# Reading an antibody interface with a DUF1987 protein

The starting design is an antibody Fv that sits against helices and neighbouring loops of a DUF1987 domain-containing protein from a Bacteroidota bacterium.

Target sequence: MELLRIESTKFTPGILLDPHTHVLEFYGFSLPENAIEFYDPVIHWIANYKNKILSMSAFPNIHVIFKFSYFNSSSLRKIIEIFGHFSELYHKGVPITISWQYDSEDLSMAESGKEIGEIAKIPVTLVAYN

Starting design: VH: EVQLQESGPSLVKPSQTLSLTCSVTGDFIKIDYWSWIRKFPGNKLEYMGYIQEMDRTHYHPSLKSRISITRDTSKNQHYLQLSSVTTEDTATYYCANEDRFYWGEGTLVTVSA VL: DIVLTQSPATLSVTPGDSVSLSCRASQSVYFMDHWYQQKSHESPRLLIKYPHLRQSGIPSRFSGSGSGTDFTLSINSVETEDFGMYFCQQNYSATRTFGGGTKLEIK

Folding the sequences together gives this model.
Amino acid sequence: MELLRIESTKFTPGILLDPHTHVLEFYGFSLPENAIEFYDPVIHWIANYKNKILSMSAFPNIHVIFKFSYFNSSSLRKIIEIFGHFSELYHKGVPITISWQYDSEDLSMAESGKEIGEIAKIPVTLVAYN
Amino acid sequence: EVQLQESGPSLVKPSQTLSLTCSVTGDFIKIDYWSWIRKFPGNKLEYMGYIQEMDRTHYHPSLKSRISITRDTSKNQHYLQLSSVTTEDTATYYCANEDRFYWGEGTLVTVSA
Amino acid sequence: DIVLTQSPATLSVTPGDSVSLSCRASQSVYFMDHWYQQKSHESPRLLIKYPHLRQSGIPSRFSGSGSGTDFTLSINSVETEDFGMYFCQQNYSATRTFGGGTKLEIK
Repeated sequence: MELLRIESTKFTPGILLDPHTHVLEFYGFSLPENAIEFYDPVIHWIANYKNKILSMSAFPNIHVIFKFSYFNSSSLRKIIEIFGHFSELYHKGVPITISWQYDSEDLSMAESGKEIGEIAKIPVTLVAYN
Repeated sequence: EVQLQESGPSLVKPSQTLSLTCSVTGDFIKIDYWSWIRKFPGNKLEYMGYIQEMDRTHYHPSLKSRISITRDTSKNQHYLQLSSVTTEDTATYYCANEDRFYWGEGTLVTVSA
Repeated sequence: DIVLTQSPATLSVTPGDSVSLSCRASQSVYFMDHWYQQKSHESPRLLIKYPHLRQSGIPSRFSGSGSGTDFTLSINSVETEDFGMYFCQQNYSATRTFGGGTKLEIK
């Protein structure tokens, strides 16, 4: 399967999903005019990637990195869907880690990462920067 | 300590437009989903619709021909308009913040000739 | 519309009994299911947001579980103040819906 790259804009996040290095990155601002239209291709890619990982005889280490500056409520719903796929990998024994990076002055963003991990029942490592 | 308060008429005649105001204190309505929900006699709940960022709205399909949800962020208020009401629209109307699960106290609206 | 089917419609119990209330969605709502309690003349009270996150101030005898299409609210050792209506609600689809409710009443 091919690498998925979406360049960030002022209102939409950058996304880099590399199925060969197993590093999955989400960053920037998420305020899409249509969150379904923006995220569903990404979610479809992740679902296919998950199925390919689960079919392997040995699981790779997967590293997921979130570095949002901001996201709105419609994006939150899509982020929770994405976490659902990561949670399935985690509970099936795949060595997947989730790093939630946040500006040290943005404690609300840190709390968001913690709560999303609790909702999806997958550990989230909170990583402050600045 | 977010507070939501519904206000408007308690009695509306059939065929008129029901207009309600939700006043919000302790939070800004510019973000999140701000919604209207109603409870009918007999304890059935209906999610009527919401307004979100950039004034995007969604309405229950059974209501979409006669419902309008709007907001005024400078007054920190959002509004429900339901046109062409009948006695079947008699209900307790609530405004709510969906994302943080805050509800107003509700206001009973009776539609009667 | 995503239909939420709650069962049973009425649950008659003696205080001290343990009960489970079911909410079944017509299609997957992932983790976007929430539980409310409503007593007469009150606004709905959020018990559990998402399937299992009990809200502050809610007694530990309340718990929730599930994902996808099947969700359960459990009350361990029902107390007299627990009698009333219980609703599940999904906010996954654009058209948010409530279940028809379960009435918990004294036997």

Residues are numbered sequentially along each chain, not by an antibody scheme. All structures and effects here come from computation rather than experiment.

The heavy chain meets the target around S73, S74 and R77 and reaches the loop at target E33. The light chain covers target R77, I80 and E81, along with the helical stretch from E115 to A120. Each mutant is compared with the parent sequence, meaning the best design so far.

## Light-chain K49->N

Framework residue K49 forms a salt bridge with target E115. Does K49->N make the antibody a weaker binder?

Yes, it is predicted to be weaker, and the parent sequence stays. The mutant cannot be placed reliably on the target. Asparagine is shorter and uncharged, so losing the salt bridge is a plausible cause.

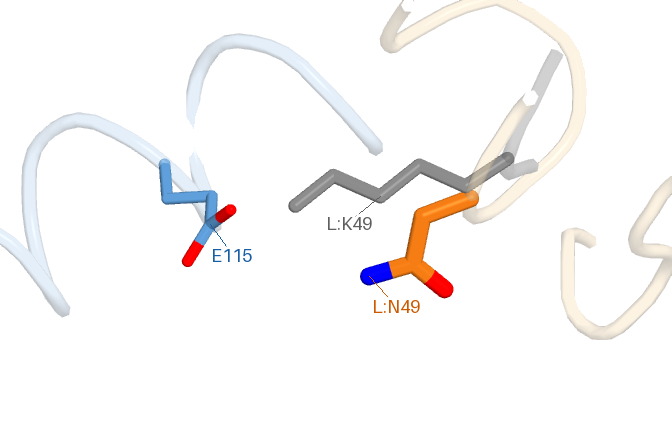
Light-chain K49->N beside target E115, with the old side chain gray, the new one orange and the target blue. The close-ups each come from a single predicted structure, whose polar contacts are dashed; the text goes by what most predictions agree on, which may be fewer bonds.

## Heavy-chain Y33->M with light-chain Y30->T, N91->Y and Y92->W

Heavy-chain Y33 rests against target S73, S74 and R77. Light-chain Y30 and Y92 touch target E81, while N91 makes a backbone hydrogen bond to R77. Could these changes give a tighter hold?

No, the predicted hold is looser, and the changes are dropped. With no dependable model of the complex and several positions altered together, none can be singled out.

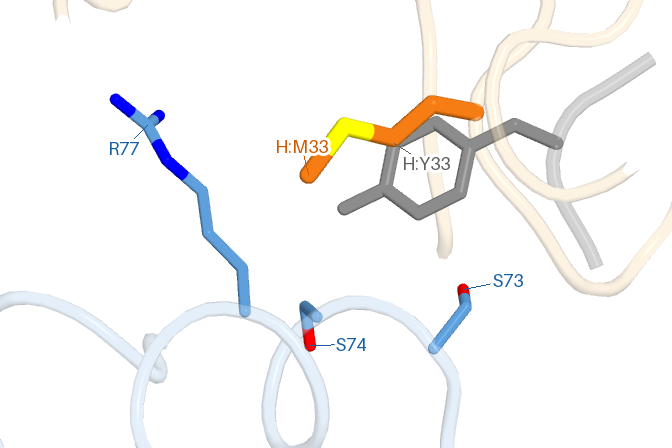
Heavy-chain Y33->M with target S73, S74 and R77.

## Light-chain Y30->Q

In CDR-L1, Y30 lies against target E81. Could Y30->Q weaken the interaction?

Yes, the prediction is a weaker interaction, so tyrosine stays. The mutant's placement is uncertain, but a flexible glutamine may be a poor substitute for a broad, flat ring.

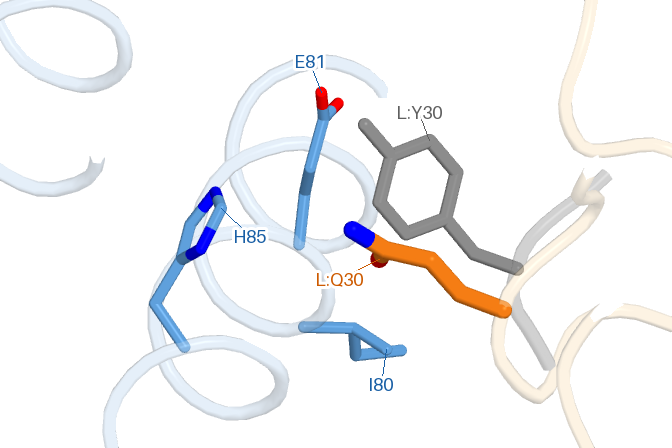
Light-chain Y30->Q with target I80, E81 and H85.

## Light-chain R96->F

R96, in CDR-L3, sits close to target R77, which is also positively charged. What does R96->F do to the strength of the complex?

It strengthens the modelled complex greatly, and this mutant becomes the parent sequence. F96 packs against R77. The change probably removes repulsion while offering an aromatic face, a good partner for arginine. Heavy-chain D99 gains packing with target S73, and light-chain F31 with G84, although heavy-chain E98 loses its salt bridge to R77.

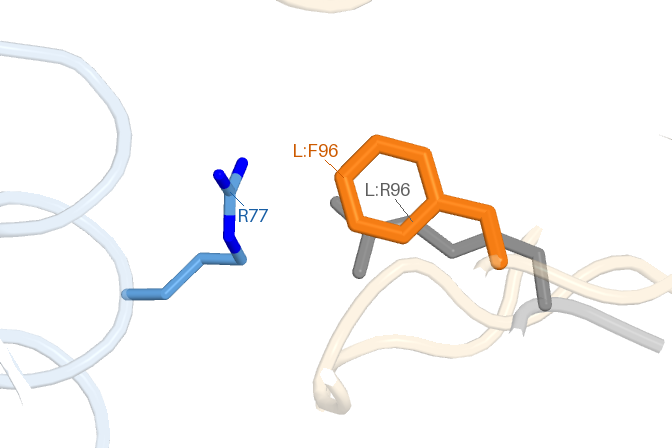
Light-chain R96->F beside target R77.

## Light-chain Y50->R

Y50, in CDR-L2, covers target I80 and I119. Is the antibody a weaker binder with Y50->R?

Yes, far weaker in the prediction, and the change is discarded. No trustworthy binding arrangement emerges. The isoleucines form a hydrophobic patch that likely suits a ring much better than a charged group that must shed water to sit there.

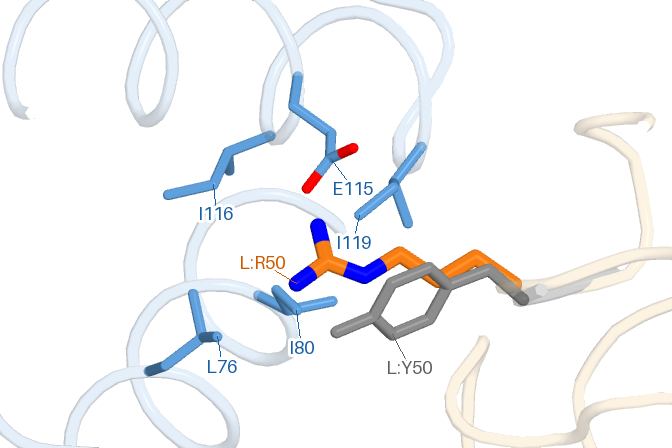
Light-chain Y50->R, laid onto the parent's pose, with target L76, I80, E115, I116 and I119.

## Light-chain Y30->W

In the current parent sequence, Y30 both touches and hydrogen-bonds to target E81. Could Y30->W tighten the antibody's hold?

Yes, the computed hold is tighter, and W30 is carried forward. The hydrogen bond goes, but tryptophan spreads across target E81, G84 and H85. Glycine has no side chain and leaves room on the helix for a large ring. Together with the glutamine result, this suggests that broad packing matters more here than hydrogen bonding.

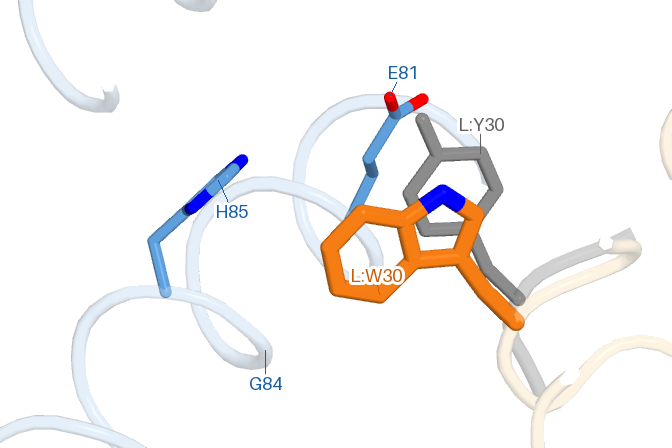
Light-chain Y30->W with target E81, G84 and H85.

## Light-chain Y50->R alongside W30

Y50 still lies over target I80 and I119, now in a parent sequence carrying W30. Could Y50->R weaken this interaction?

Yes, a large loss is again predicted, and Y50 remains. The complex once more lacks a reliable pose. Better packing at light-chain position 30 apparently cannot make up for putting a charge on the hydrophobic patch.

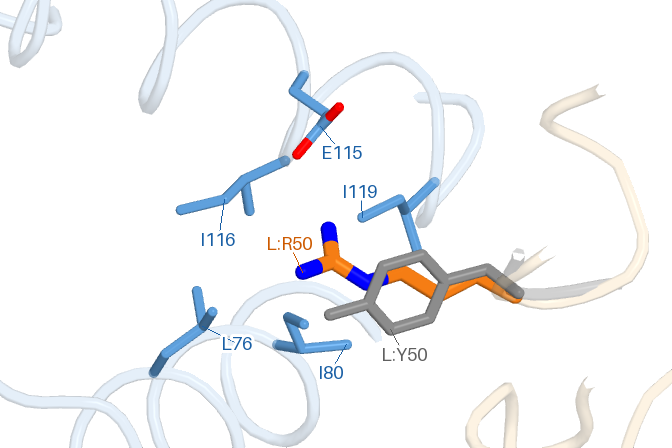
Light-chain Y50->R in the W30 background, laid onto the parent's pose, with target L76, I80, E115, I116 and I119.

## Light-chain K49->I

K49 is still paired with target E115. How does K49->I affect the strength of the complex?

It sharply weakens the predicted complex and is not kept. I49 makes no consistent contact, and the antibody shifts. Heavy-chain I29 and D32 gain contacts among target Y70, N72 and S73, while heavy-chain E53 lets go of N72 and D99 loses its hydrogen bond to S73. Since both polar and hydrophobic replacements fare worse, lysine's charge and reach probably help anchor the pose.

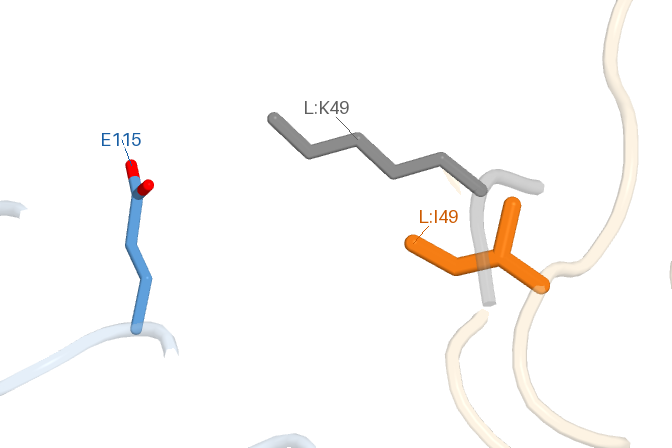
Light-chain K49->I beside target E115.

## Heavy-chain E53->L

E53, in CDR-H2, touches target N72 and hydrogen-bonds to it. Would E53->L make a weaker binder?

Yes, weaker binding is predicted, so the parent sequence stands. L53 finds no lasting contact with the target. Leucine's side chain cannot hydrogen-bond, which likely makes it a poor match for this polar loop residue.

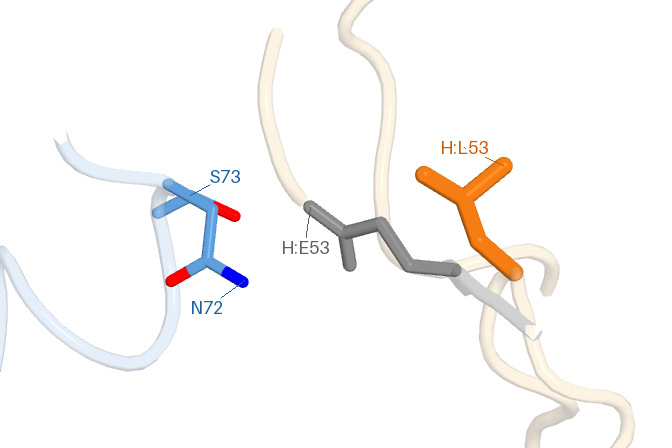
Heavy-chain E53->L with target N72 and S73.

## Heavy-chain Y33->E

Y33, in CDR-H1, now rests on target S73 and S74. Could Y33->E give the antibody a tighter hold?

Yes, the modelled hold tightens, and this becomes the parent sequence. The glutamate keeps contact with S73 and forms a salt bridge with target R77, the likely source of the gain. Nearby, heavy-chain E53 trades target N72 for packing with L31 and a hydrogen bond to Y70. Heavy-chain R56 also exchanges its hydrogen bond to the backbone of target E33 for one to that of L31.

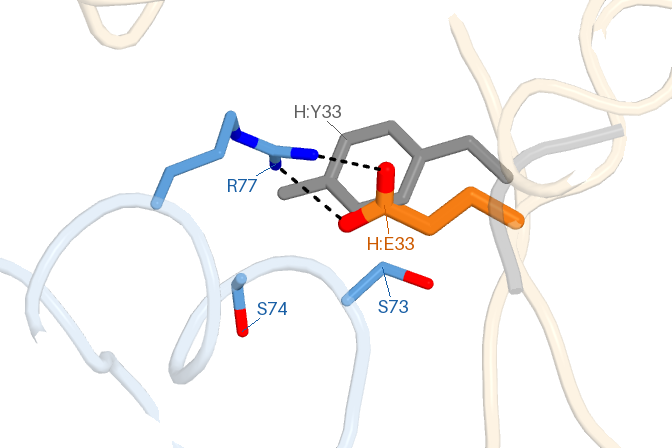
Heavy-chain Y33->E with target S73, S74 and R77.

## Heavy-chain E33->R and D99->G with light-chain N91->D and F96->L

Heavy-chain E33 touches target S73 and pairs with R77, and D99 hydrogen-bonds to S73. Light-chain N91 and F96 both lie against R77, N91 adding its backbone hydrogen bond. Could these changes weaken the interaction?

Yes, they are expected to weaken it severely, and none is retained. Heavy-chain R33 touches target S74 but brings positive charge near R77. Heavy-chain G99 only grazes S73, and light-chain L96 has no stable contact. Heavy-chain contacts with target F11, L31 and Y70 are also lost.

Light-chain D91 and heavy-chain E98 both gain salt bridges to R77, evidently without compensating. Repulsion and lost packing may each contribute, but their shares cannot be separated.

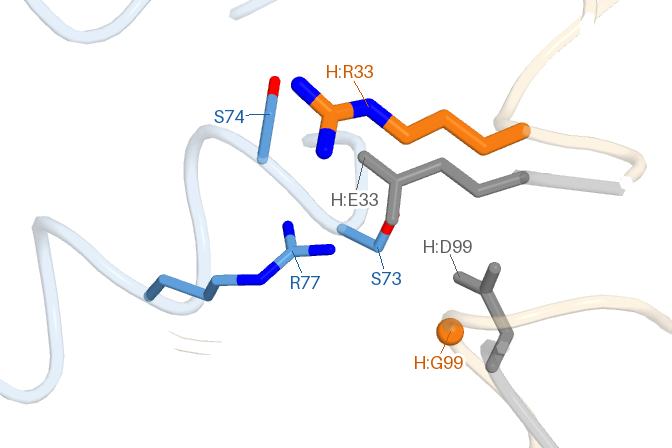
Heavy-chain E33->R and D99->G with target S73, S74 and R77.

## Heavy-chain E98->D

E98, in CDR-H3, has no persistent target contact in the parent sequence. What does E98->D do to the strength of the complex?

Nothing notable is predicted, and the parent sequence is unchanged. D98 likewise stays out of contact, so shortening the side chain while keeping its charge probably makes little difference.

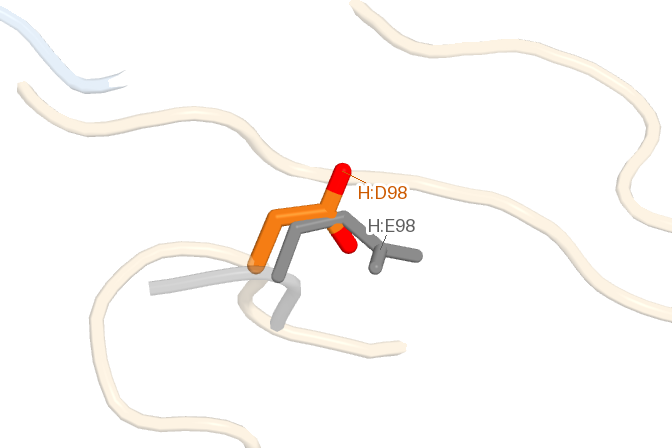
Heavy-chain E98->D, with no target residue near enough to be drawn.

## Heavy-chain M54->L, R56->F and E98->D with light-chain P51->A

Heavy-chain M54 touches target F11. Heavy-chain R56 hydrogen-bonds to the backbone of target L31 and P32 and leans on target E33. Neither heavy-chain E98 nor light-chain P51 makes a regular contact. Does this combination make a weaker binder?

No, it is predicted to be stronger, and all these changes enter the parent sequence. L54 keeps the F11 contact, while F56 packs against target P32 and E33. D98 and A51 remain out of contact. Heavy-chain Q52 gains hydrogen bonds to target N72 and S74, and heavy-chain E53 gains packing with Y70, though light-chain F31 leaves I80.

Aromatic rings often sit well against proline, so F56 may help, but it is not tested alone. Only E98->D has been isolated, with little effect.

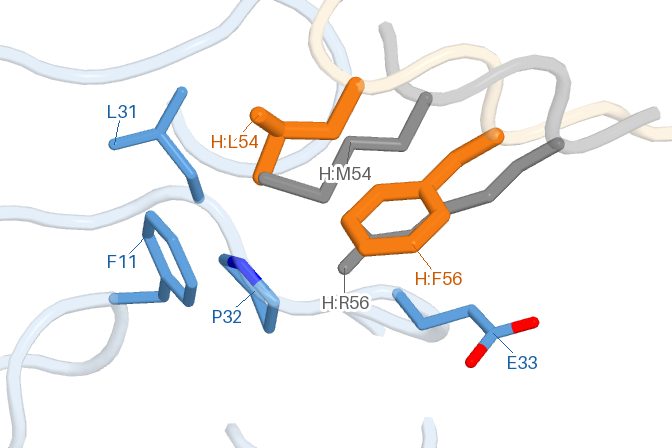
Heavy-chain R56->F and M54->L with target F11, L31, P32 and E33.

## Heavy-chain Q52->S with light-chain W30->M, K49->Y and N91->Q

Heavy-chain Q52 hydrogen-bonds to target N72 and S74. Light-chain W30 spans target E81, G84 and H85, K49 pairs with E115, and N91 holds R77. Could this set tighten the hold?

No, the computed hold loosens, and the parent sequence is retained. S52 has no steady partner, M30 no longer reaches H85, and Y49 and Q91 only brush E115 and R77, respectively. Heavy-chain D32 gains contacts with target N72 and S73, but heavy-chain E53 loses L31 and Y70. Any of these losses could contribute.

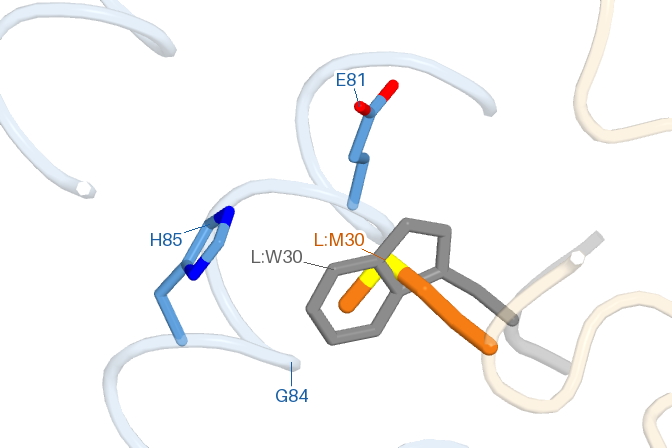
Light-chain W30->M with target E81, G84 and H85.

## The best design and what the target favors

The best design carries heavy-chain Y33->E, M54->L, R56->F and E98->D with light-chain Y30->W, P51->A and R96->F. It is predicted to bind far better than the starting design, with a confidently modelled interface.

Its sequence: VH: EVQLQESGPSLVKPSQTLSLTCSVTGDFIKIDEWSWIRKFPGNKLEYMGYIQELDFTHYHPSLKSRISITRDTSKNQHYLQLSSVTTEDTATYYCANDDRFYWGEGTLVTVSA VL: DIVLTQSPATLSVTPGDSVSLSCRASQSVWFMDHWYQQKSHESPRLLIKYAHLRQSGIPSRFSGSGSGTDFTLSINSVETEDFGMYFCQQNYSATFTFGGGTKLEIK

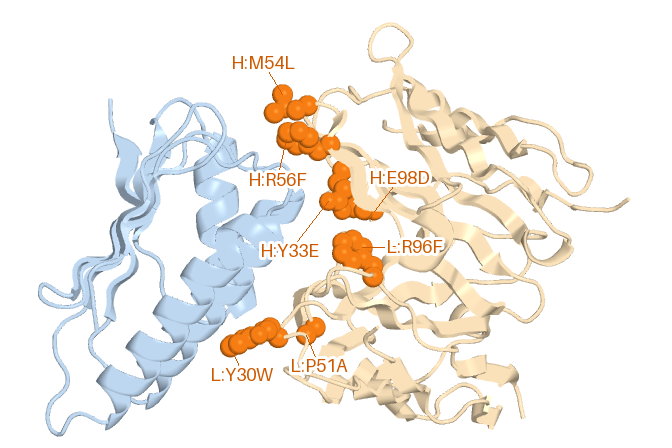
The whole final complex, with the target pale blue, the antibody pale orange and side chains that differ from the start as orange spheres.

Around target R77, the predictions favor an aromatic ring at light-chain 96 and an acid at heavy-chain 33. Along the helices, they favor a broad ring at light-chain 30 over target E81, G84 and H85, tyrosine at light-chain 50 over I80 and I119, and lysine at light-chain 49 opposite E115.

Around target Y70 to S74, they favor hydrogen-bonding side chains at heavy-chain 52, 53 and 99, with the clearest evidence at 53. Hydrophobic residues at heavy-chain 54 and 56 appear to suit target F11 and P32, though that support comes only from combined changes.

The predictions argue against positive charge beside target R77 or over the isoleucine patch. They also discourage giving up the ring at light-chain 30, the hydrogen-bonding side chain at heavy-chain 53, or the salt bridge to target E115.